User: The target is guanylate kinase from Dehalococcoides mccartyi: MMTNWNFNKANKPLLLVVSGPSGVGKDAVLARMKERKLPLAYIVTTTTRTKREKETEGVDYNFIRPAEFQQLIGQNELLEWANVYGNFYGVPKAPIRQALAHGFDVIVKVDVQGAASIKKIVPNAVFIFLMPPDMDELTRRLEHRLTESPESLKRRLATAPLEIEKLPDFDYVVVNPEGEIDNAVSEIMSIISAEHCRINPRSIEL
The starting design is a 65-residue minibinder: MKKISKEEAKEIFKLFRKKFKGNGSQMQAPGVSEDEQLAMYTLFNLIINIQDEEAYKELKELLEQ

Predicted structure:
Amino acid sequence: MMTNWNFNKANKPLLLVVSGPSGVGKDAVLARMKERKLPLAYIVTTTTRTKREKETEGVDYNFIRPAEFQQLIGQNELLEWANVYGNFYGVPKAPIRQALAHGFDVIVKVDVQGAASIKKIVPNAVFIFLMPPDMDELTRRLEHRLTESPESLKRRLATAPLEIEKLPDFDYVVVNPEGEIDNAVSEIMSIISAEHCRINPRSIEL
Amino acid sequence: MKKISKEEAKEIFKLFRKKFKGNGSQMQAPGVSEDEQLAMYTLFNLIINIQDEEAYKELKELLEQ
């Protein structure tokens, strides 16, 4: 009979993949997590696009030259990547490995296609889908973004149902109603806490 | 922009883990104010993402106080 025990919270770090339809507020949720001092490694996307004046290196993107991006592709150092209108975007593996090796939970923000790509490589990541409460609210959010193009709005509204069809490929859904961003952040924190309580913790290999 | 070396990266991560205790989302630095912890964490994320030398120098100074 065991009469003396010591449960040491020996946690393996998590890779959190946050996705969801355009307009659901992924950027706002991550920004709020940072404001609330959640001690995660927030991995920014690497891009070949020219930095804009209001953007900050290492915060909005990691801006690199096309030749450097091609080197990452050839070295298999991107978790996922895409060509978007002549500019490359990708999630680098190296900073993720480094953060995991030092015990930090890692979070990446990607579109639904990027999440599918990551799942093929890292099926044991924690996949979280941010969801609007209903289609009417998503429509209102997209209309209020002032994208200045009726054609862009039409395209996004047509795409959203297809993105939502990918929901079964995710581990968790977090509903993000307008004005309730702190509740969405708290739900993500609860997911992280629960994952660290698993008897058989997730094992991340990159 | 100037990037830190692999040895500087190993050094700063070890210093960070000496100061910050706990796992994942429970990580915190006892005896350090919440505002100072936020500053350290912000600098740490710059180092993770772009290996920024100025962030390294500033974070190292804060961690060695």
Where does it sit?

Reply: Its helix 2 lies along the target's loop from Lys37 to Val44 and reaches Glu57 and Gly58. Its helix 1 faces target Gln98, His102 and Phe104. All structures and binding outcomes here are computed predictions, not measurements.

User: Take that as the baseline. Binder Arg17 hydrogen-bonds to the target backbone at His102, and binder Asn49 does so at Tyr42 and Val44. What does R17Y/N49I do to binding?

Reply: It greatly weakens predicted binding, leaving no reliable pose. Isoleucine cannot make asparagine's side-chain hydrogen bonds, a plausible cause, though either replacement could contribute.

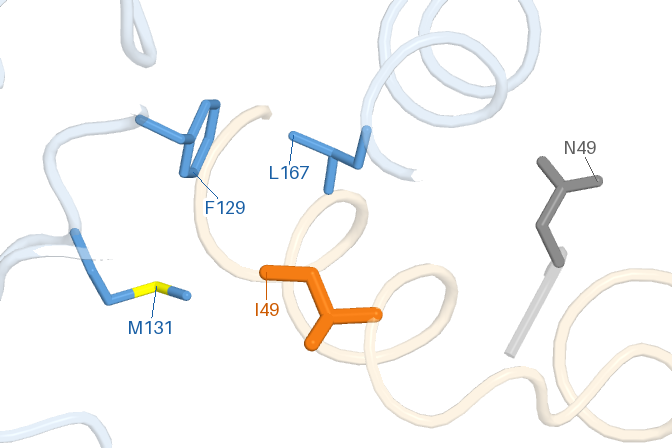
N49I is shown near target Phe129, Met131 and Leu167, with the old binder overlaid on the new pose, the old side chain gray, the new one orange and target residues blue. Each close-up shows one of several predicted models, with close polar atoms joined by dashes; the description keeps to bonds found in a majority of the models.

User: Binder Asn23 touches target Asn11, the binder's Ser25 shares a backbone hydrogen bond with target Asp105, and its Ile50 meets target Glu57, Gly58 and Asn62. How would you characterise the impact of N23S/S25F/I50T on the bound state?

Reply: The modelled bound state is about as stable as before. Phe25 reaches target Leu38, Pro39, Leu40, Met189 and Ile192, but Thr50 keeps only Gly58, and Ser23 just grazes target Lys9. Binder Asp35 loses a salt bridge and Asn45 a hydrogen bond, perhaps offsetting the added hydrophobic packing.

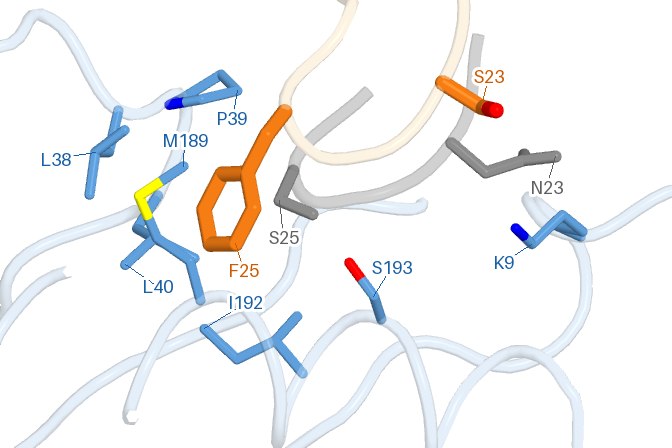
S25F and N23S are shown with target Lys9, Leu38, Pro39, Leu40, Met189 and Ile192.

User: Glu34, on binder helix 2, rests against target Lys37. Explain what E34D does to binding.

Reply: It leaves predicted binding essentially unchanged. Asp34 forms a salt bridge with Lys37 while binder Asp35 loses its own, so one charge pair seems to replace another.

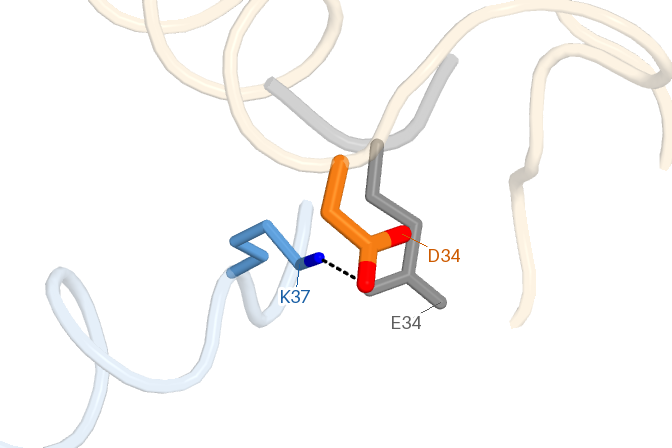
E34D is shown with target Lys37.

User: Binder Tyr41 lies against target Pro39, and binder Asn49 holds the target backbone. Is binding gained or reduced with Y41F/N49I?

Reply: Sharply reduced in the prediction, with no dependable placement of the binder. Both variants containing N49I fare this way, which casts suspicion on it without isolating it.

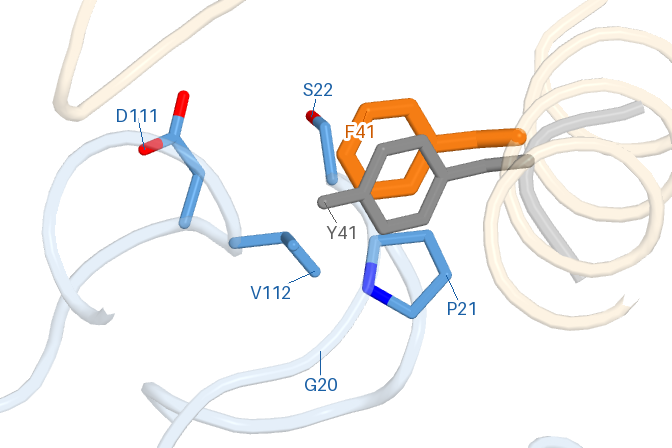
Y41F is shown near target Gly20, Pro21, Ser22 and Asp111, with the old binder overlaid on the new pose.

User: Leu38, on binder helix 2, touches target Lys37. True or false: L38K would boost affinity.

Reply: True, predicted affinity goes up, and this variant becomes the baseline. Lys38 still touches Lys37, binder Ser25 gains packing against target Asp105, and binder Asp35 loses its salt bridge. These contacts do not explain the improvement.

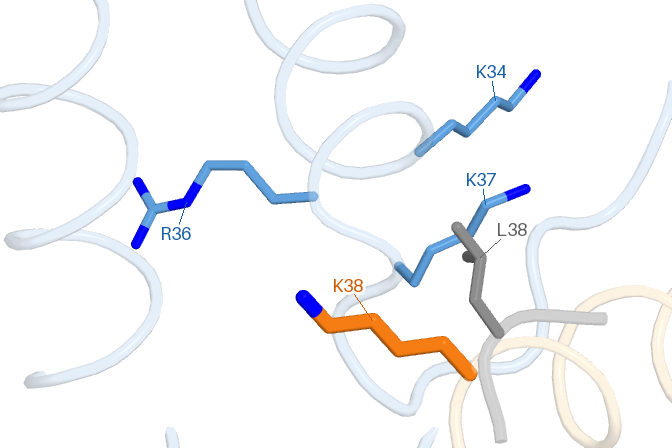
L38K is shown with target Lys34, Arg36 and Lys37.

User: Binder Tyr41 now contacts target Pro39 and Phe104. What does Y41F alone do to binding?

Reply: It weakens predicted binding. Phe41 keeps only Pro39, the pose shifts, and binder Arg17 loses its hold on target His102. Removing the hydroxyl may change how this particular baseline seats itself.

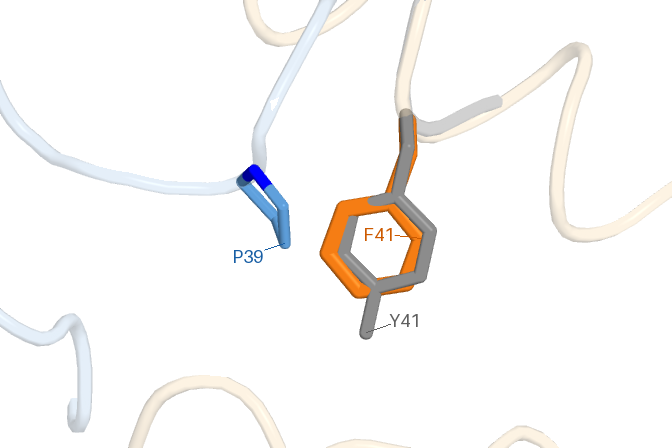
Y41F is shown with target Pro39, with the old binder overlaid on the new pose.

User: On binder helix 2, Phe44 meets target Phe104, Asn49 bonds to target Tyr42, Val44 and Asn62, and Ile50 touches target Glu57 and Gly58. How does F44L/N49Y/I50Y affect the bound state?

Reply: The modelled bound state is severely destabilised, and no trustworthy pose emerges. Two bulky tyrosines may crowd the target's loops, and the Asn49 amide is again missing, but these effects cannot be separated.

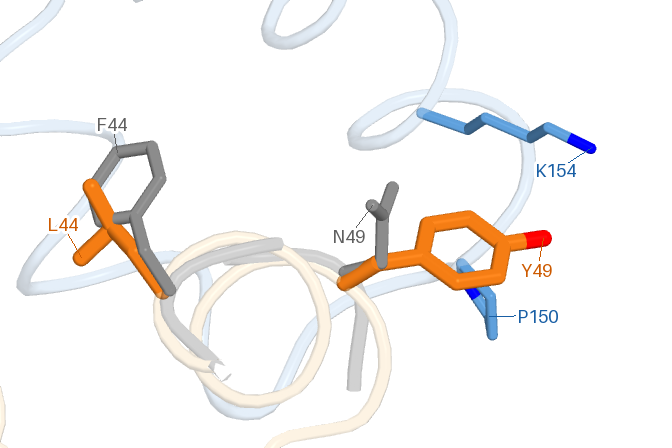
N49Y and F44L are shown near target Pro150 and Lys154, with the old binder overlaid on the new pose.

User: Binder Tyr41 still touches target Pro39 and Phe104, and binder Ile50 touches target Glu57 and Gly58. Explain what Y41F/I50T does to binding.

Reply: It enhances predicted binding, and both replacements join the baseline. Phe41 keeps Pro39 and Thr50 keeps Gly58, so added contacts are not the explanation. Since Y41F alone is unfavourable, I50T helps in this setting, perhaps because a smaller, polar side chain lets the helix settle with Phe41.

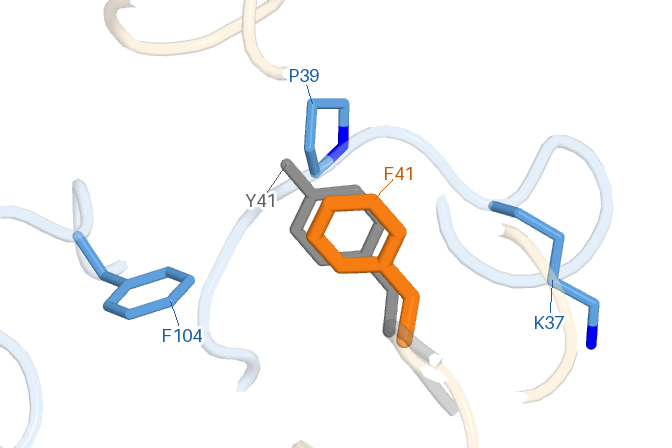
Y41F is shown with target Lys37, Pro39 and Phe104.

User: Binder Ala9 and Lys10 graze target Gln98 and His102, respectively. Binder Gly24 skims target Pro39, Asp105 and His196, and binder Ile48 rests on target Pro95, Gln98 and Ala99. Is binding gained or reduced with A9Q/K10S/G24S/I48V?

Reply: Gained, by prediction, making this the baseline. Ser10 hydrogen-bonds to His102 and Ser24 to Asp105, while Val48 moves onto target Ala41 and Gln9 stays peripheral. The small hydroxyl side chains plausibly suit their polar partners, though no single replacement can take the credit.

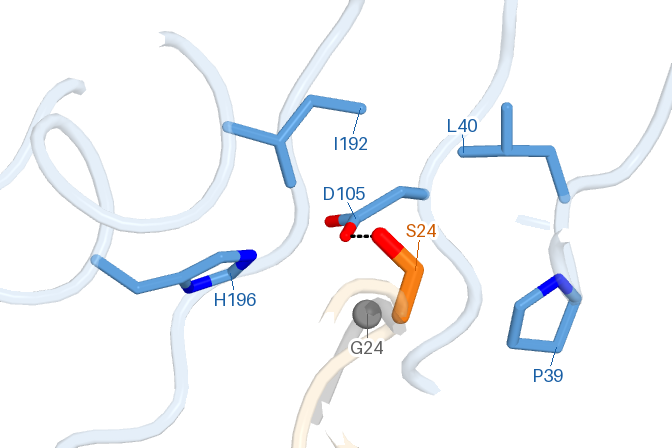
G24S is shown with target Pro39, Leu40, Asp105, Ile192 and His196.

User: Ser25, in a binder loop, now touches target Ser193. True or false: S25M would boost affinity.

Reply: False; computed affinity stays level. Met25 reaches the hydrophobic target residues Leu38, Met189 and Ile192, but binder Lys14, Asn23 and Ser24 each lose some packing. Gains and losses may cancel.

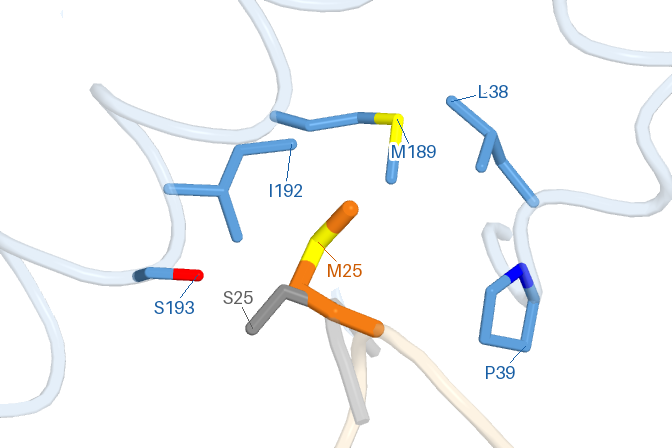
S25M is shown with target Leu38, Pro39, Met189, Ile192 and Ser193.

User: Binder Phe13 sits against target Gln98, His102 and Phe104, and binder Ser25 against target Ser193. The binder's Pro30 has no lasting contact, and its Glu34 brushes target Lys37. What does F13L/S25V/P30A/E34D do to binding?

Reply: Nothing notable; predicted binding holds steady. Val25 adds target Met189 and Ile192, while Leu13 loses Phe104. Ala30 and Asp34 engage no more than their predecessors. Losing the aromatic contact may offset better loop packing.

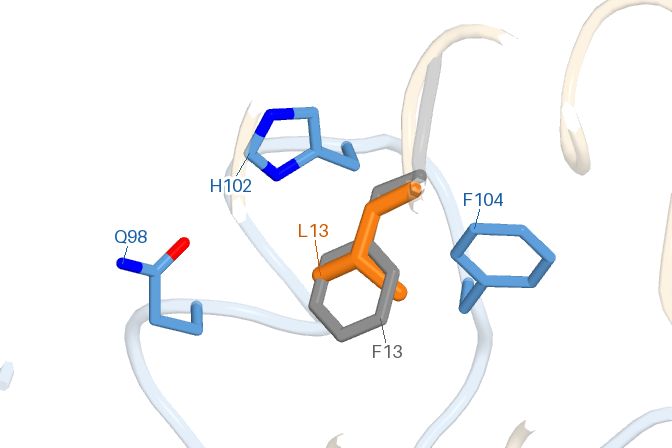
F13L is shown with target Gln98, His102 and Phe104.

User: Binder Ser10 hydrogen-bonds to target His102. Binder Arg17, Asn23 and Glu34 touch target Phe104, His196 and, faintly, Lys37, respectively. How would you characterise the impact of S10E/R17K/N23Y/E34D?

Reply: The modelled bound state is slightly destabilised. Lys17 hydrogen-bonds to the backbone of target Gly103, Tyr23 bonds to target Asp105, and Asp34 pairs with Lys37. However, Glu10 lacks the His102 hydrogen bond, and binder Phe13, Lys14 and Ser24 lose some packing, which may outweigh those gains.

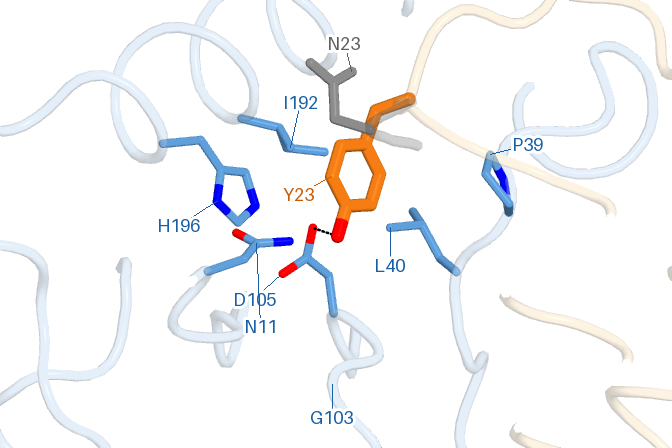
N23Y is shown with target Leu40, Asp105, Ile192 and His196, with the old binder overlaid on the new pose.

User: Binder Lys14 leans on target His102, while binder Lys6 and Glu61 have no stable target contact. Explain what K6Q/K14R/E61K does to binding.

Reply: It leaves expected binding about the same. Gln6 skims target Gln98, Arg14 only brushes His102, and Lys61, on helix 3, stays unengaged. These replacements probably lie too near the margins to matter much.

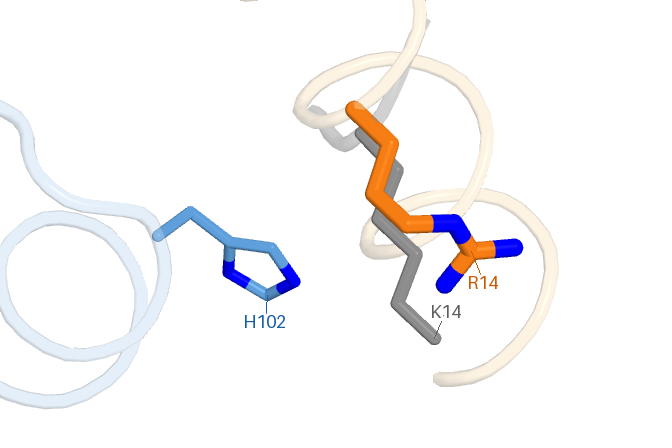
K14R is shown with target His102.

User: Binder Ser25 touches target Ser193, the binder's loop residue Val32 has no regular partner, and its Glu34 grazes target Lys37. Is binding gained or reduced with S25V/V32A/E34D?

Reply: Predicted binding is gained, and this variant becomes the baseline. Val25 nestles against target Met189 and Ile192, Asp34 forms a salt bridge with Lys37, and Ala32 makes no consistent contact. Hydrophobic packing and charge pairing may cooperate. Context evidently matters, since S25V/E34D brings no gain alongside F13L/P30A, and V32A could also contribute.

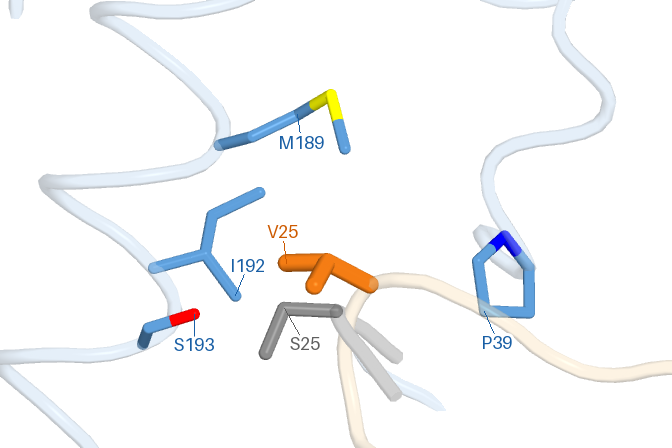
S25V is shown with target Pro39, Met189, Ile192 and Ser193.

User: Binder Phe16 contacts target Phe104, and binder Ser24 now rests on target His196. True or false: F16I/S24H would boost affinity.

Reply: False; predicted affinity stays level. Ile16 keeps Phe104 and His24 hydrogen-bonds to His196, but binder Phe44 and Val48 lose target Ala41, possibly cancelling the benefit.

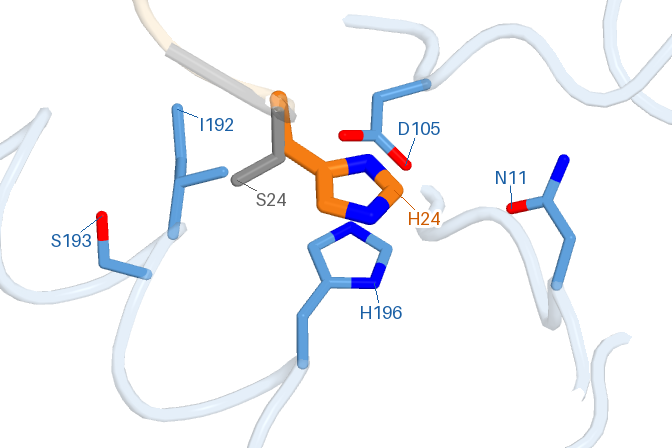
S24H is shown with target Asn11, Asp105, Ile192, Ser193 and His196.

User: Which design comes out best overall?

Reply: The one carrying A9Q/K10S/G24S/S25V/V32A/E34D/L38K/Y41F/I48V/I50T. It is predicted to bind far better than the start, with a confidently modelled interface.
Its sequence is: MKKISKEEQSEIFKLFRKKFKGNSVQMQAPGASDDEQKAMFTLFNLIVNTQDEEAYKELKELLEQ

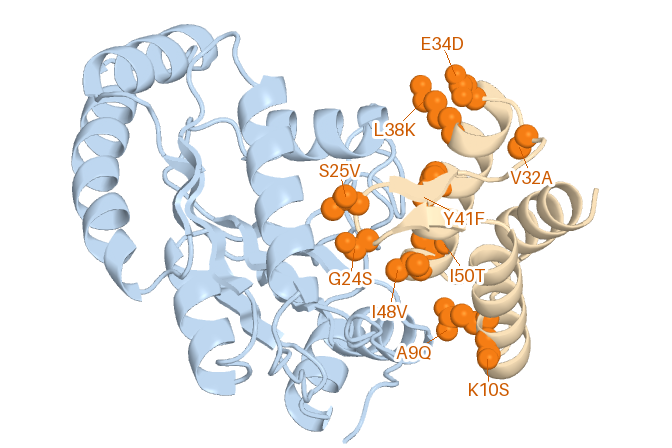
The final complex is shown with the target pale blue, the binder pale orange and side chains that differ from the start as orange spheres.

User: What does this target want from a binder?

Reply: The predictions favour a helix whose side-chain amides hydrogen-bond to exposed target backbone: binder Asn45 to target Leu40 and Tyr42, and binder Asn49 to target Tyr42 and Val44. Nonpolar packing surrounds them. Binder Phe13, Phe16 and Phe44 cover target Phe104, binder Met27 and Phe41 cover target Pro39, and binder Val48 meets target Ala41. Aliphatic side chains at binder positions 13 and 16 appear tolerable in combination.

At the edges, the favoured combinations use compact binder residues: Ser10 by target His102, Ser24 by target His196, Val25 on target Met189 and Ile192, and Asp34 opposite target Lys37. Larger side chains at binder position 25 add contacts without a clear predicted gain.

The predictions argue against Y41F without I50T, and most strongly against replacing binder Asn49 with a hydrophobic or bulky residue, although that replacement is only ever seen alongside others.